Changes to a minibinder against a Shewanella DUF4476 domain-containing protein

The binder covered a mostly helical surface of the Shewanella DUF4476 domain-containing protein, a stretch of aromatic and aliphatic side chains bordered by lysines and glutamates. The structures were computed, and every gain or loss in binding described here was a prediction rather than a measurement.

Target sequence: MRKLIFLLLIISQSTYAVDSEQAKQAAKNIFEKSSSAYTKESLTKVFTSGGYSEQESSEYATKLLKLFNSDEFIGKIQGIYIKHFTAEELVQISEILDHPAYAKFLRLRPIIQQEMSAEINKITTSIK

Starting binder, 88 residues: SSEERRARLAALRRAKKALEALKKRVKNMSPSERPRALAVIFIILFFLIDFVEERQEGGGFSDEVEEIMKEVFRELREFIDEVFERPP

Predicted complex (target, then binder):
């Protein structure tokens, strides 16, 4: 909460040219974090599941990842994000995705869910 | 849910048809059309990653779903080979 307020104050004092470049970089970061499932390993598995050889699958995965990280493709993705979000919103989302507390939350999420499930099971059993 | 799976399958079928249409224009594809083709491939891969993980966890799909996935992999391979050239 306080960090978002501080960020808003900084942005309100910036020039639009600086904010525009920050928005593009934020959109790129959001896309990269949102597409974290697109890895060499996951794409190779997709293609081997489709009946491709391991070598062919690895080569396709490498080529596609290079293309998805190209300026040509990223530019189109950035344009989509900027169409739907303000520069301020993009920077805020990007900072949330980069925040160490959020990274910790994502890392611990399966463990917390497991502990919550165990507590629910205790409550369900004790009711009967 | 089966309803959610049917919606994802319908989206995958639409993406496949978009890829087929782009493939027909591949020899005349302008530089501005390549990001669009990549976006279609990206969307197809989004669904394929999800389906492949579900298959590994759930042990398989109906024959209908498996056939659609085979068709998608074939079109994807042909498109990549024609548009983006296979690495040596």
């Amino acid at each position: 909460m306080r960090k978002l307020i501080f960020l808003l104050l900084i942005i309100s004092q910036s020039t639009y040219a600086v904010d525009s470049e920050q928005a593009k970089q934020a959109a790129k970061n959001i896309f990269e974090k949102s597409s974290s499932a697109y890895t060499k390993e996951s794409l190779t598995k997709v293609f081997t599941s489709g009946g491709y050889s391991e070598q062919e699958s690895s080569e396709y995965a490498t080529k596609l990842l290079k293309l998805f990280n190209s300026d040509e493709f990223i530019g189109k993705i950035q344009g989509i994000y900027i169409k739907h979000f303000t520069a301020e919103e993009l920077v805020q989302i990007s900072e949330i995705l980069d925040h160490p507390a959020y990274a910790k939350f994502l890392r611990l999420r399966p463990i917390i869910q497991q502990e919550m499930s165990a507590e629910i099971n205790k409550i369900t059993t004790s009711i009967k | 849910s089966s309803e959610e799976r049917r919606a994802r399958l319908a989206a995958l079928r639409r993406a496949k048809k978009a890829l087929e249409a782009l493939k027909k224009r591949v020899k005349n594809m302008s530089p501005s059309e390549r990001p669009r083709a990549l976006a279609v491939i990206f969307i197809i891969l989004f669904f394929l990653i999800d389906f492949v993980e579900e298959r590994q966890e759930g042990g398989g799909f109906s024959d209908e779903v498996e056939e659609i996935m085979k068709e998608v992999f074939r079109e994807l391979r042909e498109f990549i080979d024609e548009v983006f050239e296979r690495p040596p």

The binder's second helix lay across target Y38, L43, V46, F68 and F73, and its third ran along target F47, Y52, Y60 and L64. Each design was built on and compared with the baseline, the best design up to that point.

The predicted effect of F73I and R74A on binding, judged against the starting design, was an improvement. In the third helix, binder F73 had lain against target V46, S49 and G50 and made a backbone hydrogen bond to Y52. Isoleucine gave up that bond and S49 but packed against F47 and Y52, perhaps fitting this hydrophobic patch better. Binder R74 had held no steady contact, and alanine only grazed target Y52. Both changes entered the baseline.

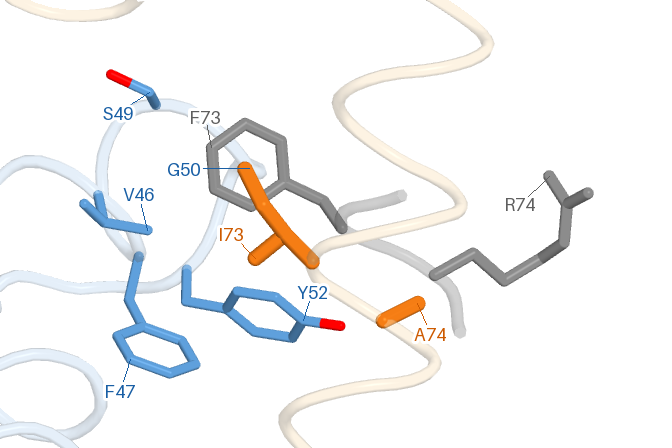
F73I and R74A beside target V46, F47, S49, G50 and Y52, with old side chains in gray, new ones in orange and target residues in blue. Dashes in these pictures mark polar contacts in a single prediction; the text goes by what most predictions agree on, which may be fewer bonds.

The next design carried Q56M and D81G, and its predicted affinity fell sharply. Binder Q56, in the second helix, had only brushed target K45, while D81, in the third, had hydrogen-bonded to target Y60. Glycine cannot make that side-chain bond and tends to weaken helices, but the design could not be placed reliably, so the cause was uncertain.

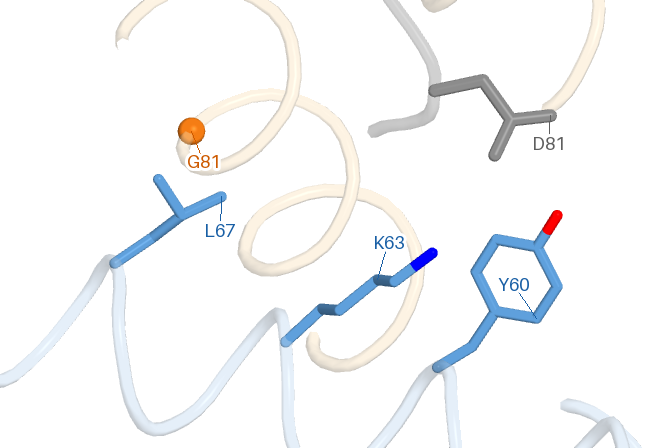
D81G near target Y60, K63 and L67, with the variant laid onto the earlier pose.

Introduced together, Q56M and A74L gave a much lower predicted affinity. Again no dependable binding arrangement emerged. Both failed designs shared Q56M, which cast suspicion on it, although the faint original contacts of binder Q56 and A74 offered no explanation.

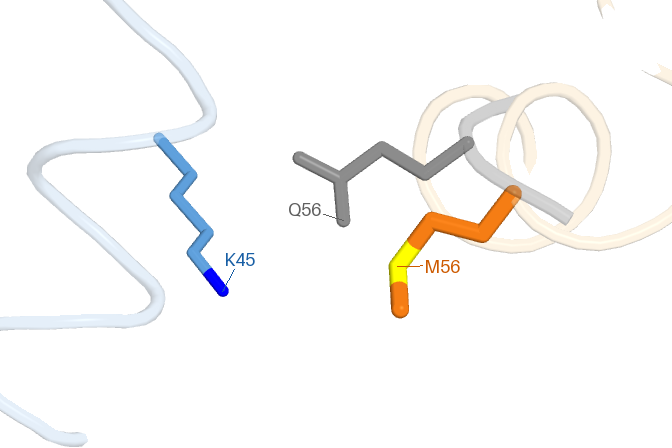
Q56M near target K45, with the variant laid onto the earlier pose.

The computed effect of R34F and F42I was a reduction in binding. Both sat in the second helix. Binder R34 had formed a salt bridge with target E72, and phenylalanine found no steady partner there. Binder F42 had nestled among target F31, Y38, F68 and F73. Isoleucine kept those neighbors but may have filled the aromatic pocket less well.

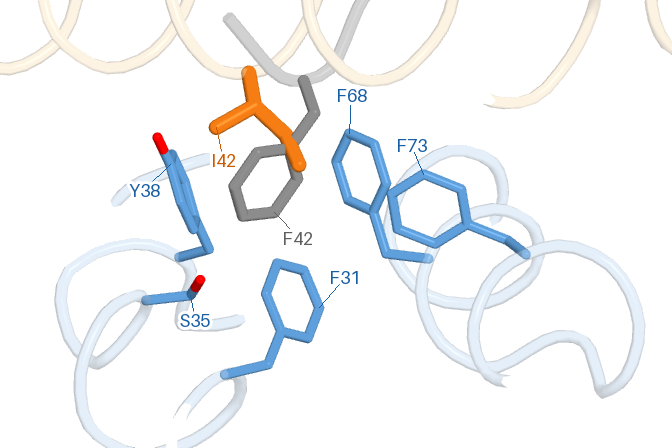
F42I among target F31, S35, Y38, F68 and F73.

With P35I and L38P, predicted affinity decreased. Isoleucine at binder position 35 kept the proline's contact with target K76 but not E72. Proline at 38 still met target L67 and F73 but also lost E72, and the binder's R34 salt bridge disappeared. A new proline may have distorted this part of the second helix.

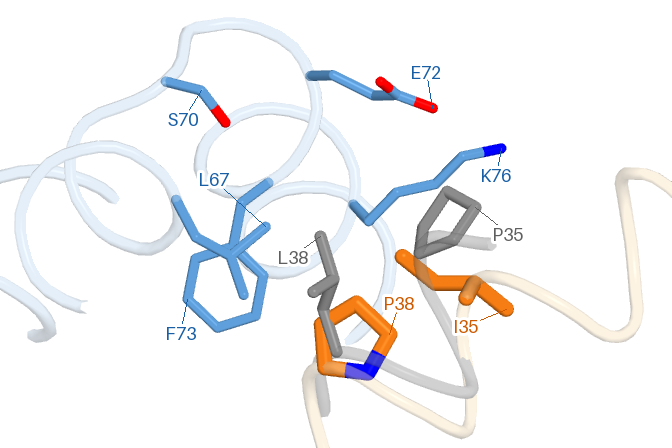
L38P and P35I near target L67, S70, E72, F73 and K76.

R34T and I49V gave a weaker modelled affinity. Threonine lost the salt bridge to target E72. Binder I49, farther along the second helix, had reached target A37, Y38, S42 and L43, whereas the shorter valine reached only Y38. Either loss could have accounted for the result.

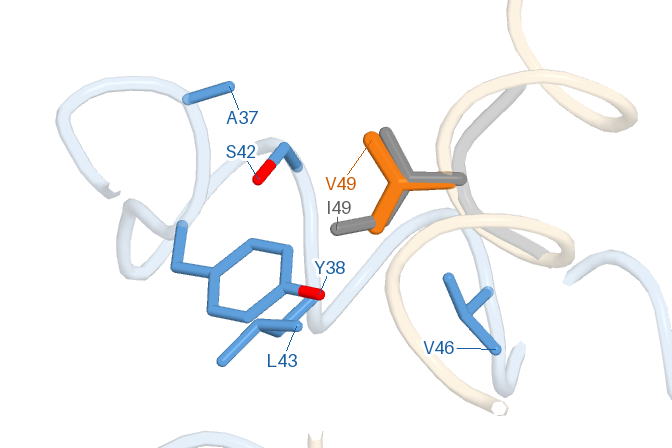
I49V near target A37, Y38, S42, L43 and V46.

The predicted effect of V52E and K70Y was about neutral. Glutamate at binder position 52 stayed against target K45 but let go of V46, and tyrosine at 70 rested on target G50 as lysine had. These positions at the rim appeared tolerant, and the baseline was kept.

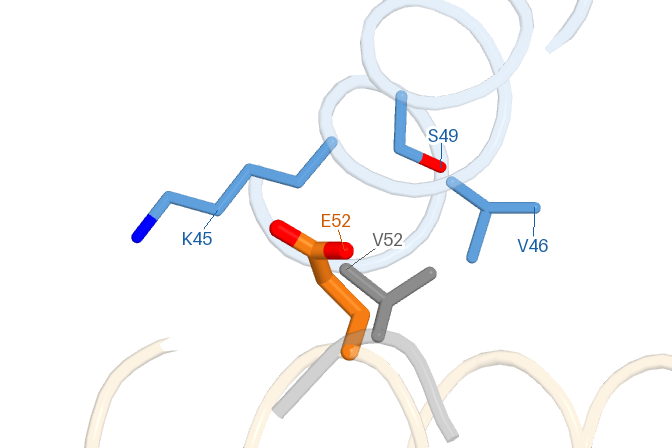
V52E near target K45, V46 and S49.

For P35D and L76I, predicted affinity roughly matched the baseline. Aspartate formed a salt bridge with target K76, but the proline's contact with target E72 and the binder's R34 salt bridge were lost. In the third helix, isoleucine only skimmed target F47, where leucine had packed. Gains and losses may have cancelled, and neither change was kept.

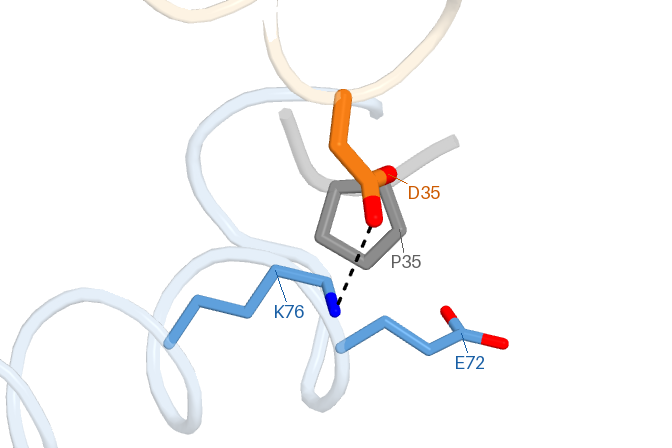
P35D beside target E72 and K76.

P35E and E85A gave a lower computed affinity. Glutamate at binder position 35 also bridged to target K76, but the longer side chain put its negative charge close to target E72, a plausible source of repulsion. Binder position 85 had no steady contact before or after.

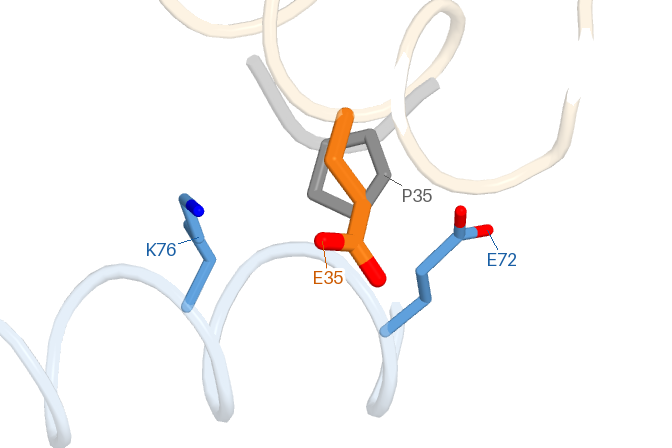
P35E beside target E72 and K76.

The predicted effect of R36D and I80V was stronger binding. Binder R36 had barely reached target K76, which carried the same charge, and aspartate made a salt bridge with it. In the third helix, valine kept the isoleucine's contacts with target Y60, K63 and L64 but lost F47. The new charge pair was a plausible explanation, though it was not tested alone. Both changes joined the baseline.

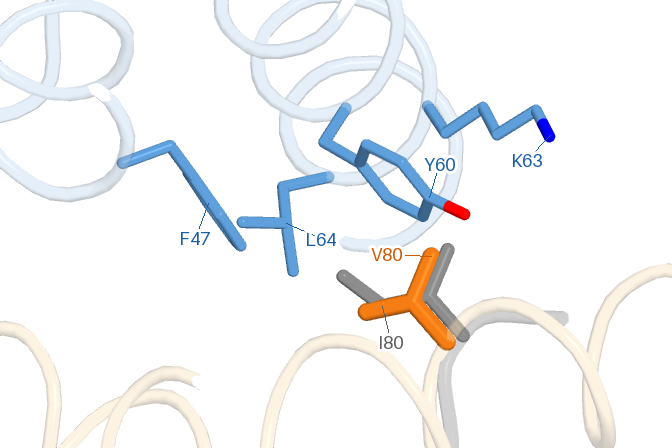
I80V near target F47, Y60, K63 and L64.

With R34K and R77F, predicted affinity went down. Despite its positive charge, lysine did not hold target E72 as arginine had. Binder R77, in the third helix, had lain against target Y52 and Y60 and hydrogen-bonded to Y60. Phenylalanine added contacts with target F47 and E56 but could not make that bond.

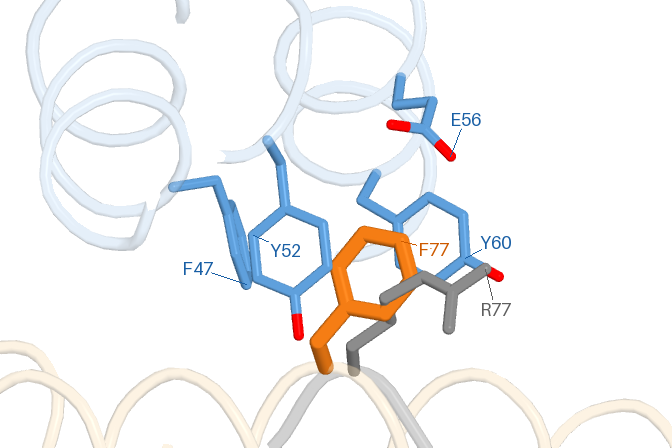
R77F among target F47, Y52, E56 and Y60.

Introducing L48K and R77M greatly weakened the modelled affinity. Methionine met the same target residues as phenylalanine had and likewise lost the bond to Y60. Lysine at binder position 48 still lay on target V46, placing a charge against a nonpolar side chain, which may have been costly. The binder's R34 salt bridge also broke.

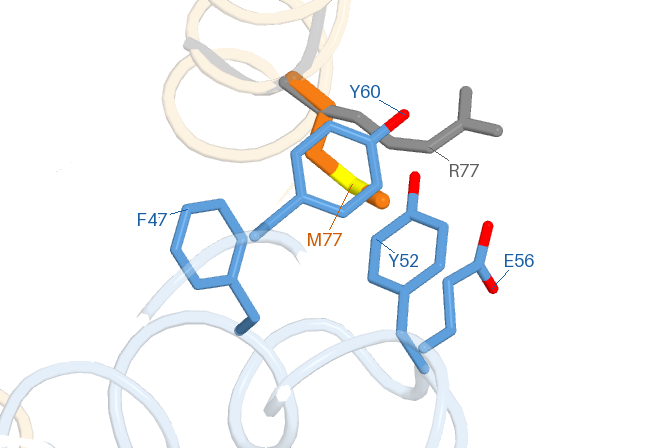
R77M among target F47, Y52, E56 and Y60, with the old binder laid onto the new pose.

The computed effect of F42Q and I73F was a large reduction in binding, with no reliable placement on the target. The starting design had accommodated phenylalanine at binder position 73, so the likelier cause was polar glutamine replacing the ring in the target's aromatic pocket.

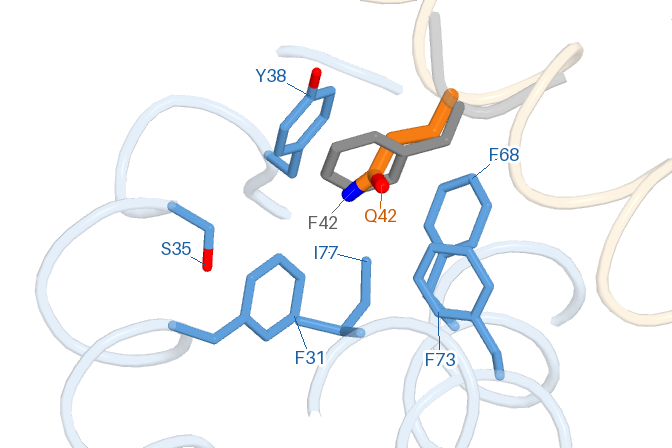
F42Q near target F31, S35, Y38, F68, F73 and I77.

With R55V and F84Y, predicted affinity stayed about level. Valine lost binder R55's faint contact with target S49. Near the end of the third helix, tyrosine lay against target K63, K66 and L67 just as phenylalanine had. The baseline stayed as it was.

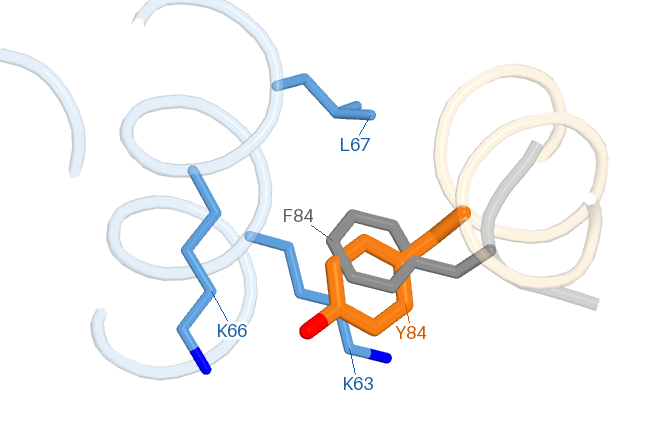
F84Y beside target K63, K66 and L67.

I41Y and F42Y gave a reduced predicted affinity. Binder I41 had grazed target L64 and F68, and tyrosine grazed only F68. Tyrosine at 42 kept all the phenylalanine's partners, so the contacts explained little, although a hydroxyl may have been unwelcome in that largely nonpolar pocket.

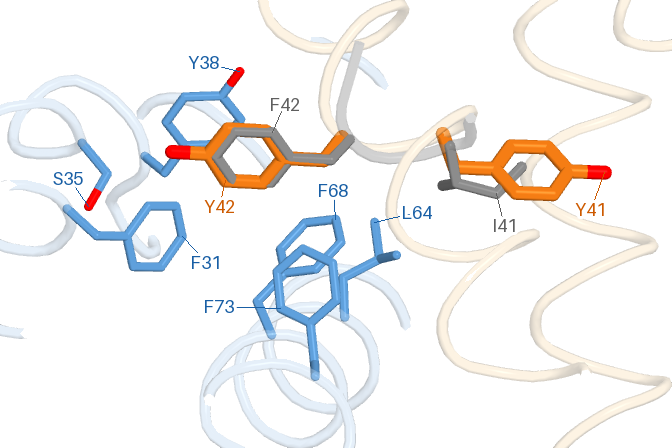
F42Y and I41Y near target F31, S35, Y38, L64, F68 and F73.

The modelled effect of P35A and F42G was weaker binding. Alanine kept target K76 but lost E72. Glycine retained the backbone hydrogen bond to target Y38 but gave up all the ring's packing, presumably leaving the pocket empty.

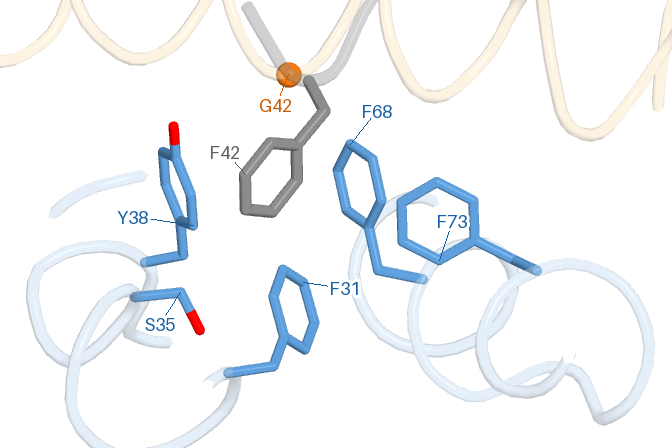
F42G near target F31, S35, Y38, F68 and F73.

With A39V and F84Y, predicted affinity increased. In the second helix, binder A39 had packed against target K76, whereas valine lightly touched target F73, K76 and I77. This time Y84 hydrogen-bonded to the backbone of target K63 and packed against K63 and L67, while binder R77 lost its bond to target Y60. Because F84Y had been neutral alongside R55V, the gain may have depended on valine at 39 or on keeping R55. Both changes were carried forward.

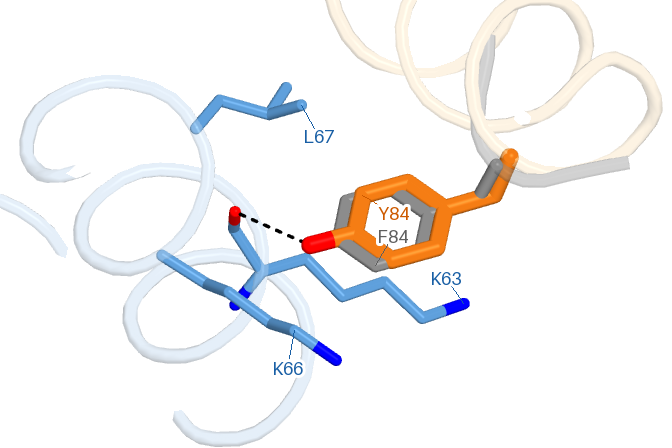
F84Y beside target K63, K66 and L67.

P35F and L76Q gave a far lower predicted affinity. Phenylalanine at binder position 35 touched target E72 but lost K76, and glutamine at 76 lost the leucine's contact with target F47. The binder shifted on the target, possibly because it had gained bulk at one end and lost hydrophobic packing at the other.

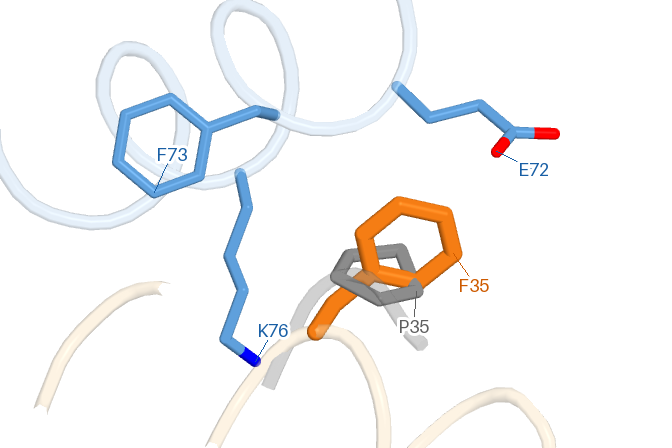
P35F near target E72, F73 and K76.

The best design combined R36D, A39V, F73I, R74A, I80V and F84Y. It had a confidently modelled interface and was predicted to bind far better than the starting design.

Final binder sequence: SSEERRARLAALRRAKKALEALKKRVKNMSPSERPDALVVIFIILFFLIDFVEERQEGGGFSDEVEEIMKEVIAELREFVDEVYERPP

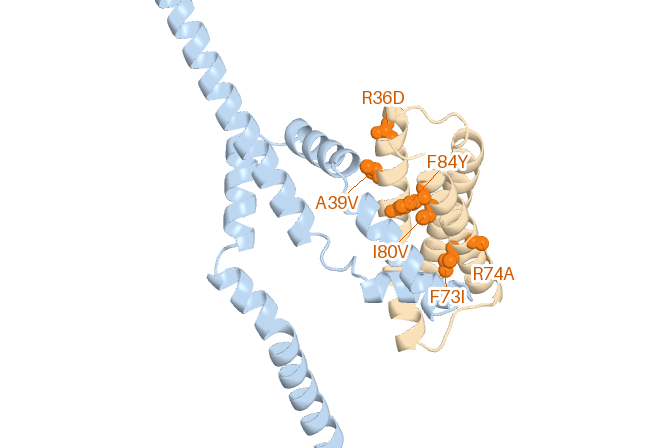
The final complex, with the target in pale blue, the binder in pale orange and side chains that differ from the start as orange spheres.

Every design paired its changes, so preferences at single positions remained inferences. The predictions favored a hydrophobic center, with binder F42 in the pocket of target F31, Y38, F68 and F73. Every design that replaced it fared worse. Binder L38, L45, L48, I49, I73, L76 and V80 extended that nonpolar surface across target L43, V46, F47, L64 and L67.

At the edges, the predictions favored matching polar groups: binder R34 opposite target E72, D36 opposite target K76, R77 and D81 beside target Y60, and Y84 reaching the backbone of target K63, in company with V39. Proline suited binder position 35, where only aspartate appeared in a design that held level. The changes to avoid were those seen in designs with weaker predicted binding: polar side chains at binder positions 42, 48 and 76, nonpolar replacements for R77, proline at 38, glycine at 81, methionine at 56, and a negative charge close to target E72.